# Substitutions in a nanobody against the 5'-nucleotidase SurE

This site on the bacterial 5'-nucleotidase SurE mixes aromatic and aliphatic side chains with charged groups and exposed loop backbone. A binder must cover the nonpolar patches without leaving buried polar groups unpaired. All structures and binding outcomes here are computed, not measured.

Target sequence: MNILISNDDGIYAAGVRALAEALSDTEHRITVVCPDRERSATGHALTLQEPLRVDQIEGVYPSNIEAWACSGTPSDTVKLALDALLSDRPDLVLSGINRGANLGTDVLYSGTVSAAMEGVLEGVPSIAFSLTSFAHLDFSAAANFAKKMVNMIATYPLEEAILLNVNIPAIPESDICGAVVTRLGIRRYKDLFEKRIDPRGKTYYWLSGVVVEEEAEADTDIQAIRDNYVTITPLKYDLTLATAIPFMNTWTEKLTTLTGS

Starting nanobody: QVQLQESGGGLVQPGGSLRLSCAASGLINVDAEYSWYRQAPGKERELVATTSSSGSKTQYADSVKGRFTISRDNAKNTVSLQMNSLKPEDTAVYYCNLYYQVFARGYDYWGQGTQVTVSS

A model of the two together, with the target as the first chain:
């Protein structure tokens, strides 16, 4: 397969290098296109008010892997790669391996997930990989799991382009209980803002927060990570709440009657 | 904002023991991870040990497994590193690190470091 790898930690990050290295000795053709620096918490942002720049990177990745640094967000990077930079359309987009988890409602703010979602928007199956610890003592177990998933998709192709959000516990591989398919949990925070006063007496705020909920439902990614499973959460971009459409249709009839009557 | 203060460093003979402590102040996220890093002269900073929010998940660098133990006390917002069977190779400045995520944004906080010297 032709595989595009990106991330939000940047082209030099250990996680993306480990992922590329694990895939470098396979039959897959690997191209790495990442932000030139860390772009955490960008969500699905695009750069519209300034140009994007790319530079080819030498000496960091195996010689059979083409690597590029982009000046934009993770979403910019993947969009540019798919639309303008790559000569061949990839069969699979990978984002990661992220240093830190992307679980539950936090996926809405994730550059890792957003980079993978750009693949899905272009009709390409995509996977976002995250290691659930910042310490990143060893990316090898996570990279091995990612390689297994790539081989699974090569053998058992998905009928439609979906995003698989994958979180891998940062524990010894022998302690991982297995892999489970989950839904997104909910991360709730309290004391979100720390109020401060600068030397001029002007108020400003730091975004911070303390997690409110420790318990999570058994079928969520948050709980399954705590139980030492690799989590696989299939995601789509379509945020339509379809079950609400019939009720909302009663509104449009009334709104039309108010303007016509 | 989180502030970290290390203590417990010093001079010790090979085979000796030290206990490092790190006190955290400020708003502490319950899902925060504490880590110890070290940096020897002329070398890059390396991870030594990490512990999860509950303290039930711990990881160690191969060079310190079986000799070092990380522990945390959430009531006091402290993390400790018990260092046994110390070797000259363990000589470094040891840094406490706290990491957590809020809305997919990671936050790193670092202490100023404490010197550990292992020499005969």
């Amino acid at each position: 397969m032709n595989i595009l790898i990106s991330n939000d930690d940047g082209i030099y990050a250990a996680g993306v290098r480990a992922l590329a290295e694990a895939l470098s000795d396979t039959e897959h053709r690997i191209t790495v296109v990442c932000p030139d620096r860390e772009r955490s918490a960008t969500g699905h942002a695009l750069t519209l008010q300034e140009p994007l720049r790319v530079d080819q990177i030498e000496g960091v990745y195996p010689s059979n892997i083409e690597a590029w640094a982009c000046s934009g967000t993770p979403s910019d990077t993947v969009k540019l790669a798919l639309d303008a930079l790559l000569s061949d359309r990839p069969d699979l987009v990978l984002s990661g391996i992220n240093r830190g988890a992307n679980l539950g409602t936090d996926v809405l703010y994730s550059g890792t997930v957003s980079a993978a979602m750009e693949g899905v928007l272009e009709g390409v199956p995509s996977i976002a990989f995250s290691l659930t610890s910042f310490a990143h003592l060893d990316f090898s177990a996570a990279a091995n799991f990612a390689k297994k998933m790539v081989n699974m998709i090569a053998t058992y192709p998905l009928e439609e382009a979906i995003l698989l959000n994958v979180n891998i516990p940062a524990i010894p591989e022998s302690d991982i209980c297995g892999a489970v398919v989950t839904r997104l949990g909910i991360r709730r925070y309290k004391d979100l803002f720390e109020k401060r006063i600068d030397p001029r007496g002007k108020t400003y705020y730091w975004l911070s927060g303390v997690v409110v909920e420790e318990e999570a439902e058994a079928d969520t990614d948050i709980q399954a990570i705590r139980d030492n499973y690799v989590t696989i959460t299939p995601l789509k971009y379509d945020l339509t709440l379809a079950t609400a459409i019939p009720f909302m249709n009663t509104w449009t009839e009334k709104l039309t009657t108010l303007t016509g009557s | 904002q989180v502030q970290l203060q290390e203590s417990g460093g010093g001079l010790v003979q090979p085979g000796g023991s030290l206990r490092l402590s790190c006190a955290a102040s400020g708003l502490i996220n319950v899902d925060a991870e504490y880590s110890w890093y070290r940096q020897a002269p002329g070398k890059e900073r390396e991870l030594v040990a990490t512990t999860s929010s509950s303290g039930s998940k711990t990881q160690y660098a191969d060079s310190v497994k079986g000799r070092f133990t990380i522990s945390r006390d959430n009531a006091k917002n402290t993390v400790s590193l018990q260092m046994n069977s110390l070797k000259p190779e363990d000589t470094a400045v040891y840094y406490c690190n706290l990491y957590y995520q809020v809305f997919a944004r990671g936050y790193d906080y670092w202490g100023q470091g404490t010197q550990v010297t292992v020499s005969s």

Numbering is sequential along each chain, not by an antibody scheme. Each design derives from the best so far, called the parent.

## K57Y

Binder K57, in CDR2, hydrogen-bonds to target N228. The predicted verdict on K57Y is an equivalent binder, and the parent stays. The tyrosine lies against target A170, I171 and P172, apparently an even trade of a polar contact for packing.

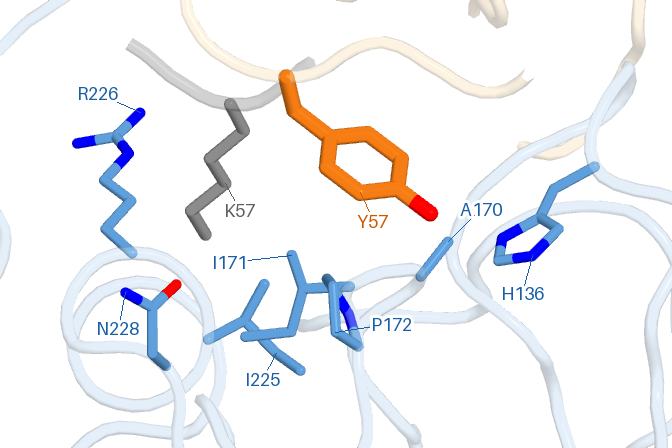
K57Y near target I171, P172 and N228, with the old side chain gray, the new one orange and target residues blue. Each close-up shows one of several predicted models, with close polar atoms joined by dashes; the discussion ignores those that don't recur across predictions.

## S54L

Binder S54, in CDR2, makes no lasting target contact. Predicted affinity rises with S54L, which is kept. The leucine meets target L103 and I225, probably helping by burying nonpolar surface. Binder N29 also gains a hydrogen bond to the target's V211 backbone.

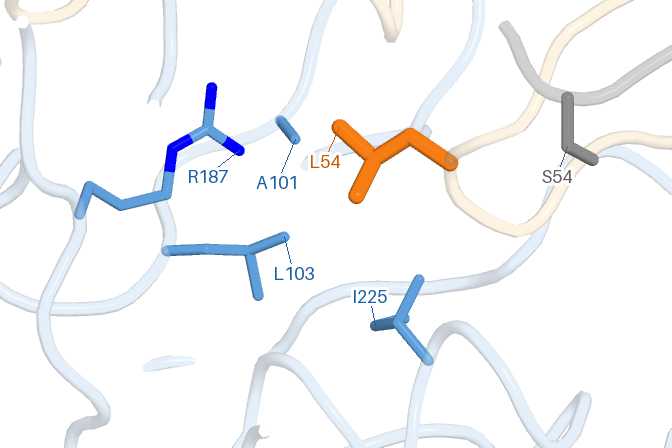
S54L near target L103 and I225, with the old binder overlaid on the new pose.

## K57Y, F103R and G106R

Binder K57 now only grazes target I171, R226 and N228. In CDR3, F103 contacts target Y109, Y189, L192 and L207, while G106 has no steady partner. It seems from the model that this variant binds more strongly, and it becomes the parent.

Y57 contacts target I171. R103 retains both tyrosines and its backbone hydrogen bond to Y189 but loses the leucines. R106 forms salt bridges with target D9 and E38, hydrogen-bonds to N98 and the R99 backbone, and touches F134. These contacts may explain the gain, but no substitution is isolated.

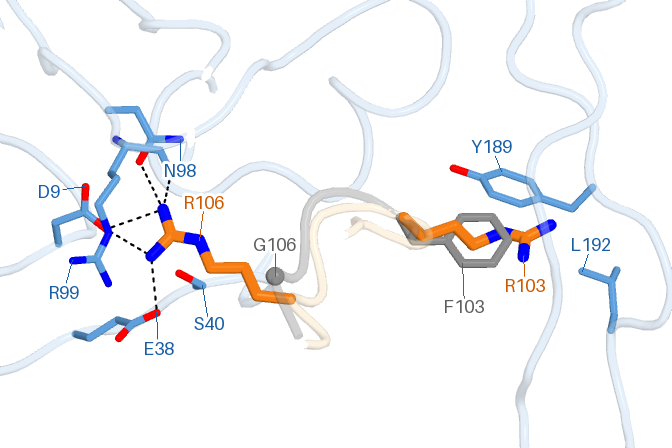
F103R and G106R with target D9, E38, N98, R99 and Y189.

## Y100W and Y107W

In CDR3, Y100 grazes target G209 and Y107 grazes target L207. The computed verdict on two tryptophans is an equivalent binder, so neither is kept. W100 reaches target V210, and W107 meets L207 and S208. Loss of the bond between binder R103 and target Y189 may offset this packing.

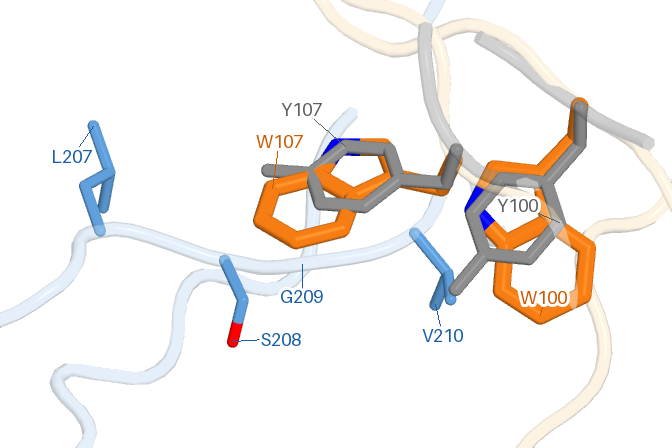
Y100W and Y107W beside target L207, S208, G209 and V210.

## Y100R, Q101L and R103H

Binder Y100 skims target G209, Q101 hydrogen-bonds to the target's A101 backbone, and R103 rests on target Y109 and Y189. Predicted affinity falls, and the parent stands. R100 bonds to the target's S208 backbone and H103 adds a bond to target D191, but L101 makes only glancing contact. Its lost hydrogen bond may contribute, although the three effects cannot be separated.

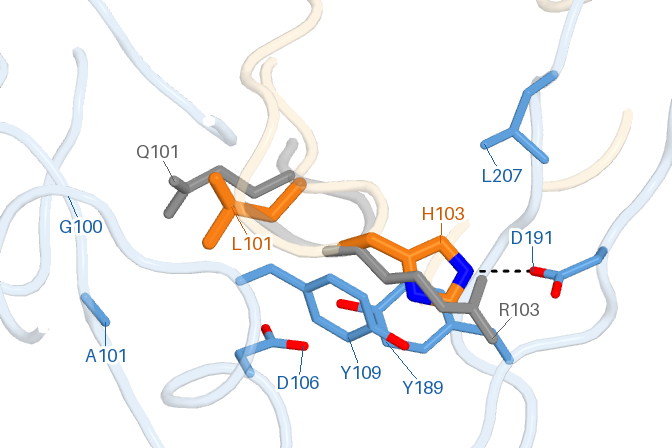
R103H and Q101L with target A101, Y109, Y189 and D191.

## V30P, G55T and Y99D

V30 in CDR1 brushes target V211 and E213, G55 in CDR2 brushes the target around I171, and Y99 in CDR3 contacts target F134. This variant appears to bind more strongly in the model, and all three substitutions carry forward.

P30 settles against target V210, V211 and E213, T55 meets P169 and I171, and D99 still touches F134. Closer packing is a plausible cause. Binder R106 loses its links to target D9, E38 and N98, which suggests that they are dispensable.

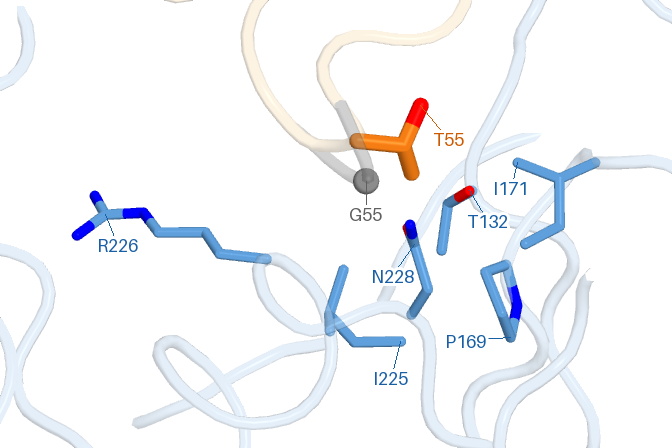
G55T near target P169, I171 and I225.

## L27E, Y57R and V102A

Binder L27, in CDR1, contacts target L192 and V210; Y57 contacts I171 and P172; and V102, in CDR3, contacts Y189 and G209. The predicted verdict is an impaired binder, which is discarded. E27 keeps both partners, but R57 loses target P172 and A102 loses G209. Charges beside nonpolar residues and thinner packing are likely costs.

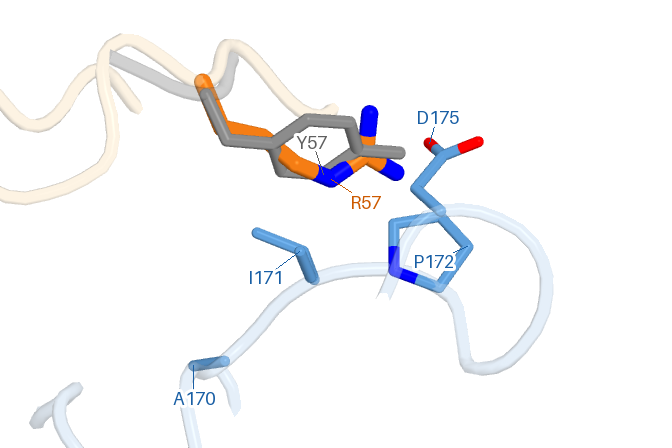
Y57R near target A170, I171, P172 and D175.

## Y34W

Binder Y34, in CDR1, has no stable target contact. Predicted affinity is flat with Y34W, and the parent stays. The tryptophan likewise finds no partner, consistent with a position outside the interface.

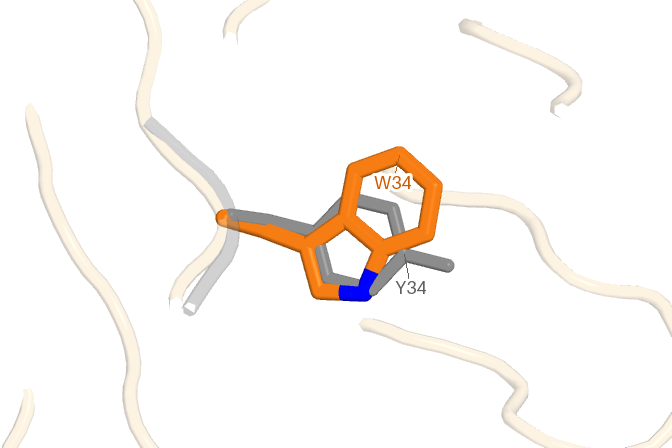
Y34W, with no target residue close enough to draw.

## S52N and S53G

Neither of these CDR2 serines engages the target steadily. The modelled variant seems to bind more strongly and becomes the parent. N52 hydrogen-bonds to the backbone of target T132, while G53 remains without a partner. The longer reach of asparagine may help, as may the flexibility of glycine.

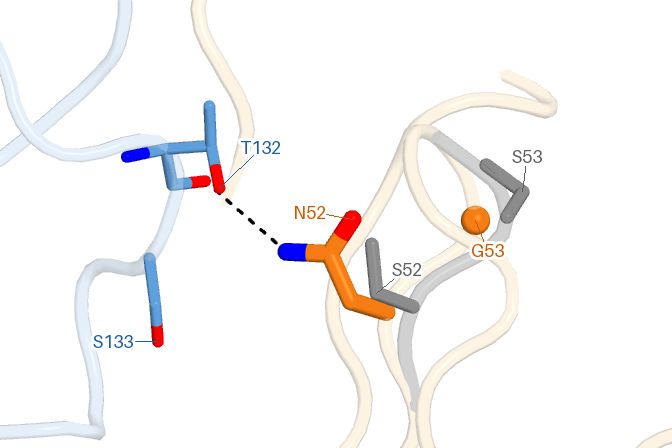
S52N and S53G beside target T132 and S133.

## E33M, Q101Y and R106D

Binder E33, in CDR1, hydrogen-bonds to target S133 and the backbone of F134 and A135. Binder Q101 and R106 touch target F134, with R106 also near the like-charged R99. The computed verdict is a severely impaired binder, and the parent is retained.

M33 touches target S133 and A135 but forms none of those bonds, and D106 lies near the negative target E38. Y101 gains a bond to target N98 and packing against G100 and A101. Lost hydrogen bonds and charge repulsion plausibly outweigh these gains.

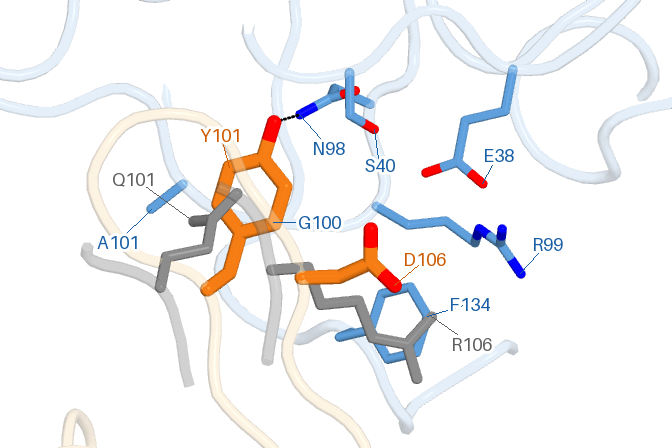
Q101Y and R106D with target E38, N98, R99 and F134.

## N29M, Y57L and A104G

Binder N29, in CDR1, contacts target V211; Y57 covers I171 and P172; and A104, in CDR3, fits against Y109 and S110. Predicted affinity goes down, and the design is dropped. M29 shifts to target V210, L57 exchanges P172 for A170, and G104 scarcely reaches the target. Losing the alanine methyl or the tyrosine ring may loosen the fit.

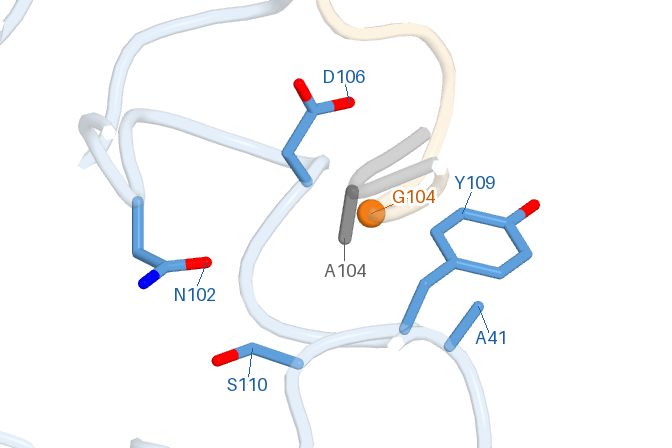
A104G near target A41, Y109 and S110.

## Y57W, Q101N and A104Y

Binder Y57 lies on target I171 and P172, Q101 on F134, and A104 on Y109 and S110. By computation, this variant seems to bind far less strongly and is not kept.

W57 adds target H136, N101 retains F134, and Y104 contacts A41, Y109 and L207. However, binder R103 loses its backbone bond to target Y189, and binder D99 and L47 lose packing. The bulk at position 104 may displace CDR3, though it is not tested alone.

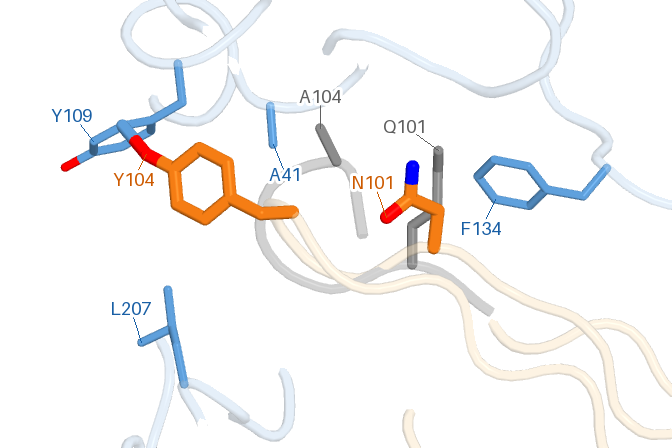
A104Y and Q101N with target A41, Y109, F134 and L207, the old binder overlaid on the new pose.

## G53Y, D99F and R103I

Binder G53 has no regular partner, and D99 touches target F134. R103 lies on target Y109 and Y189 and now forms a salt bridge with D191. The predicted verdict is an impaired binder, so the parent remains.

Y53 contacts target T132 to F134 and bonds to the A101 backbone, F99 keeps F134, and I103 gains L192 but gives up the salt bridge. That loss, with reduced packing by binder A104 and R105, may outweigh the additions.

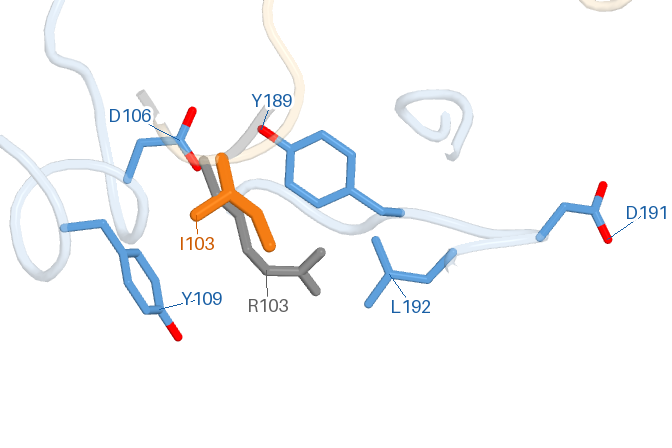
R103I among target Y109, Y189, D191 and L192.

## R105K

Binder R105, in CDR3, leans on target A41. Predicted affinity is level with R105K, which is not adopted. Lysine makes the same contact, so the guanidinium group appears unnecessary.

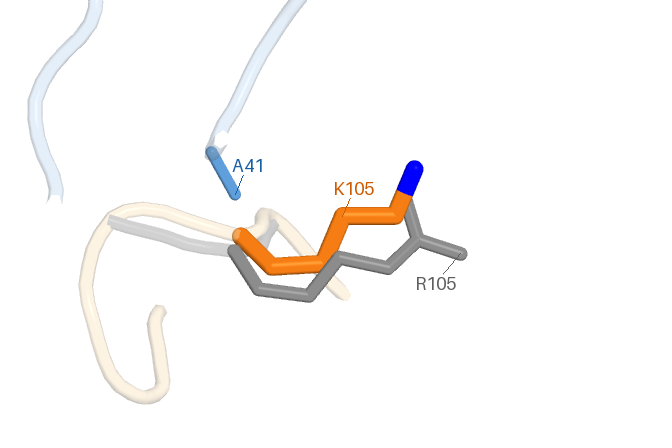
R105K beside target A41.

## Y100Q

Binder Y100 only skims target F134 and G209. The modelled variant seems to bind about as strongly as the parent, which stays. Q100 merely brushes target F134, suggesting that the ring contributes little.

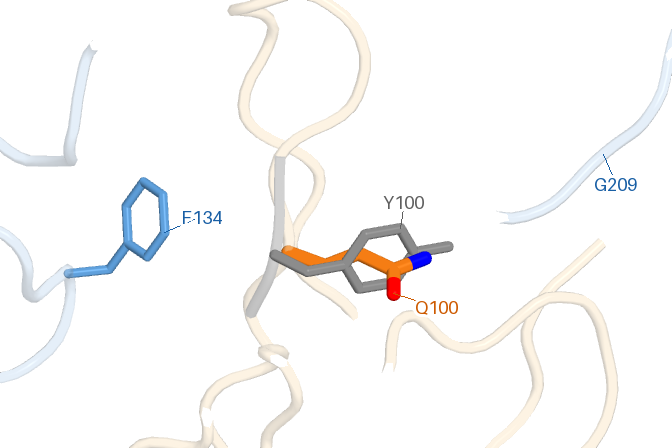
Y100Q near target F134 and G209.

## The resulting design and the site's preferences

The best design carries V30P, S52N, S53G, S54L, G55T, K57Y, Y99D, F103R and G106R. It is predicted to bind far better than the starting nanobody, through a confidently modelled interface.

Final sequence: QVQLQESGGGLVQPGGSLRLSCAASGLINPDAEYSWYRQAPGKERELVATTNGLTSYTQYADSVKGRFTISRDNAKNTVSLQMNSLKPEDTAVYYCNLDYQVRARRYDYWGQGTQVTVSS

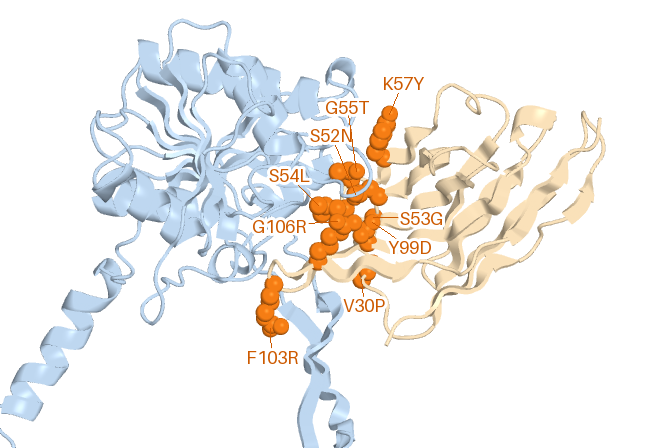
The final complex, with the target pale blue, the binder pale orange and side chains that differ from the start as orange spheres.

The predictions favor nonpolar packing by CDR2: leucine at 54 against target L103 and I225, the only gain isolated to one substitution, and tyrosine at 57 over I171 and P172. They also favor hydrogen-bonding side chains at binder 33 and 52, facing the target's T132–A135 loop. In CDR1, D31 pairs with target R187 and R226, and L27 covers L192 and V210.

In CDR3, the favored design places D99, Q101 and R106 around target F134, valine at 102 on Y189, arginine at 103 across Y109, Y189 and D191, and a compact alanine at 104. Binder positions 34, 100 and 105 tolerate the single substitutions tried. Although the evidence comes from combined substitutions, the predictions disfavor removing the hydrogen bonds at 33, adding charge at 27 or 57, placing an acid at 106, replacing R103 with histidine or isoleucine, and shrinking or greatly enlarging the side chain at 104.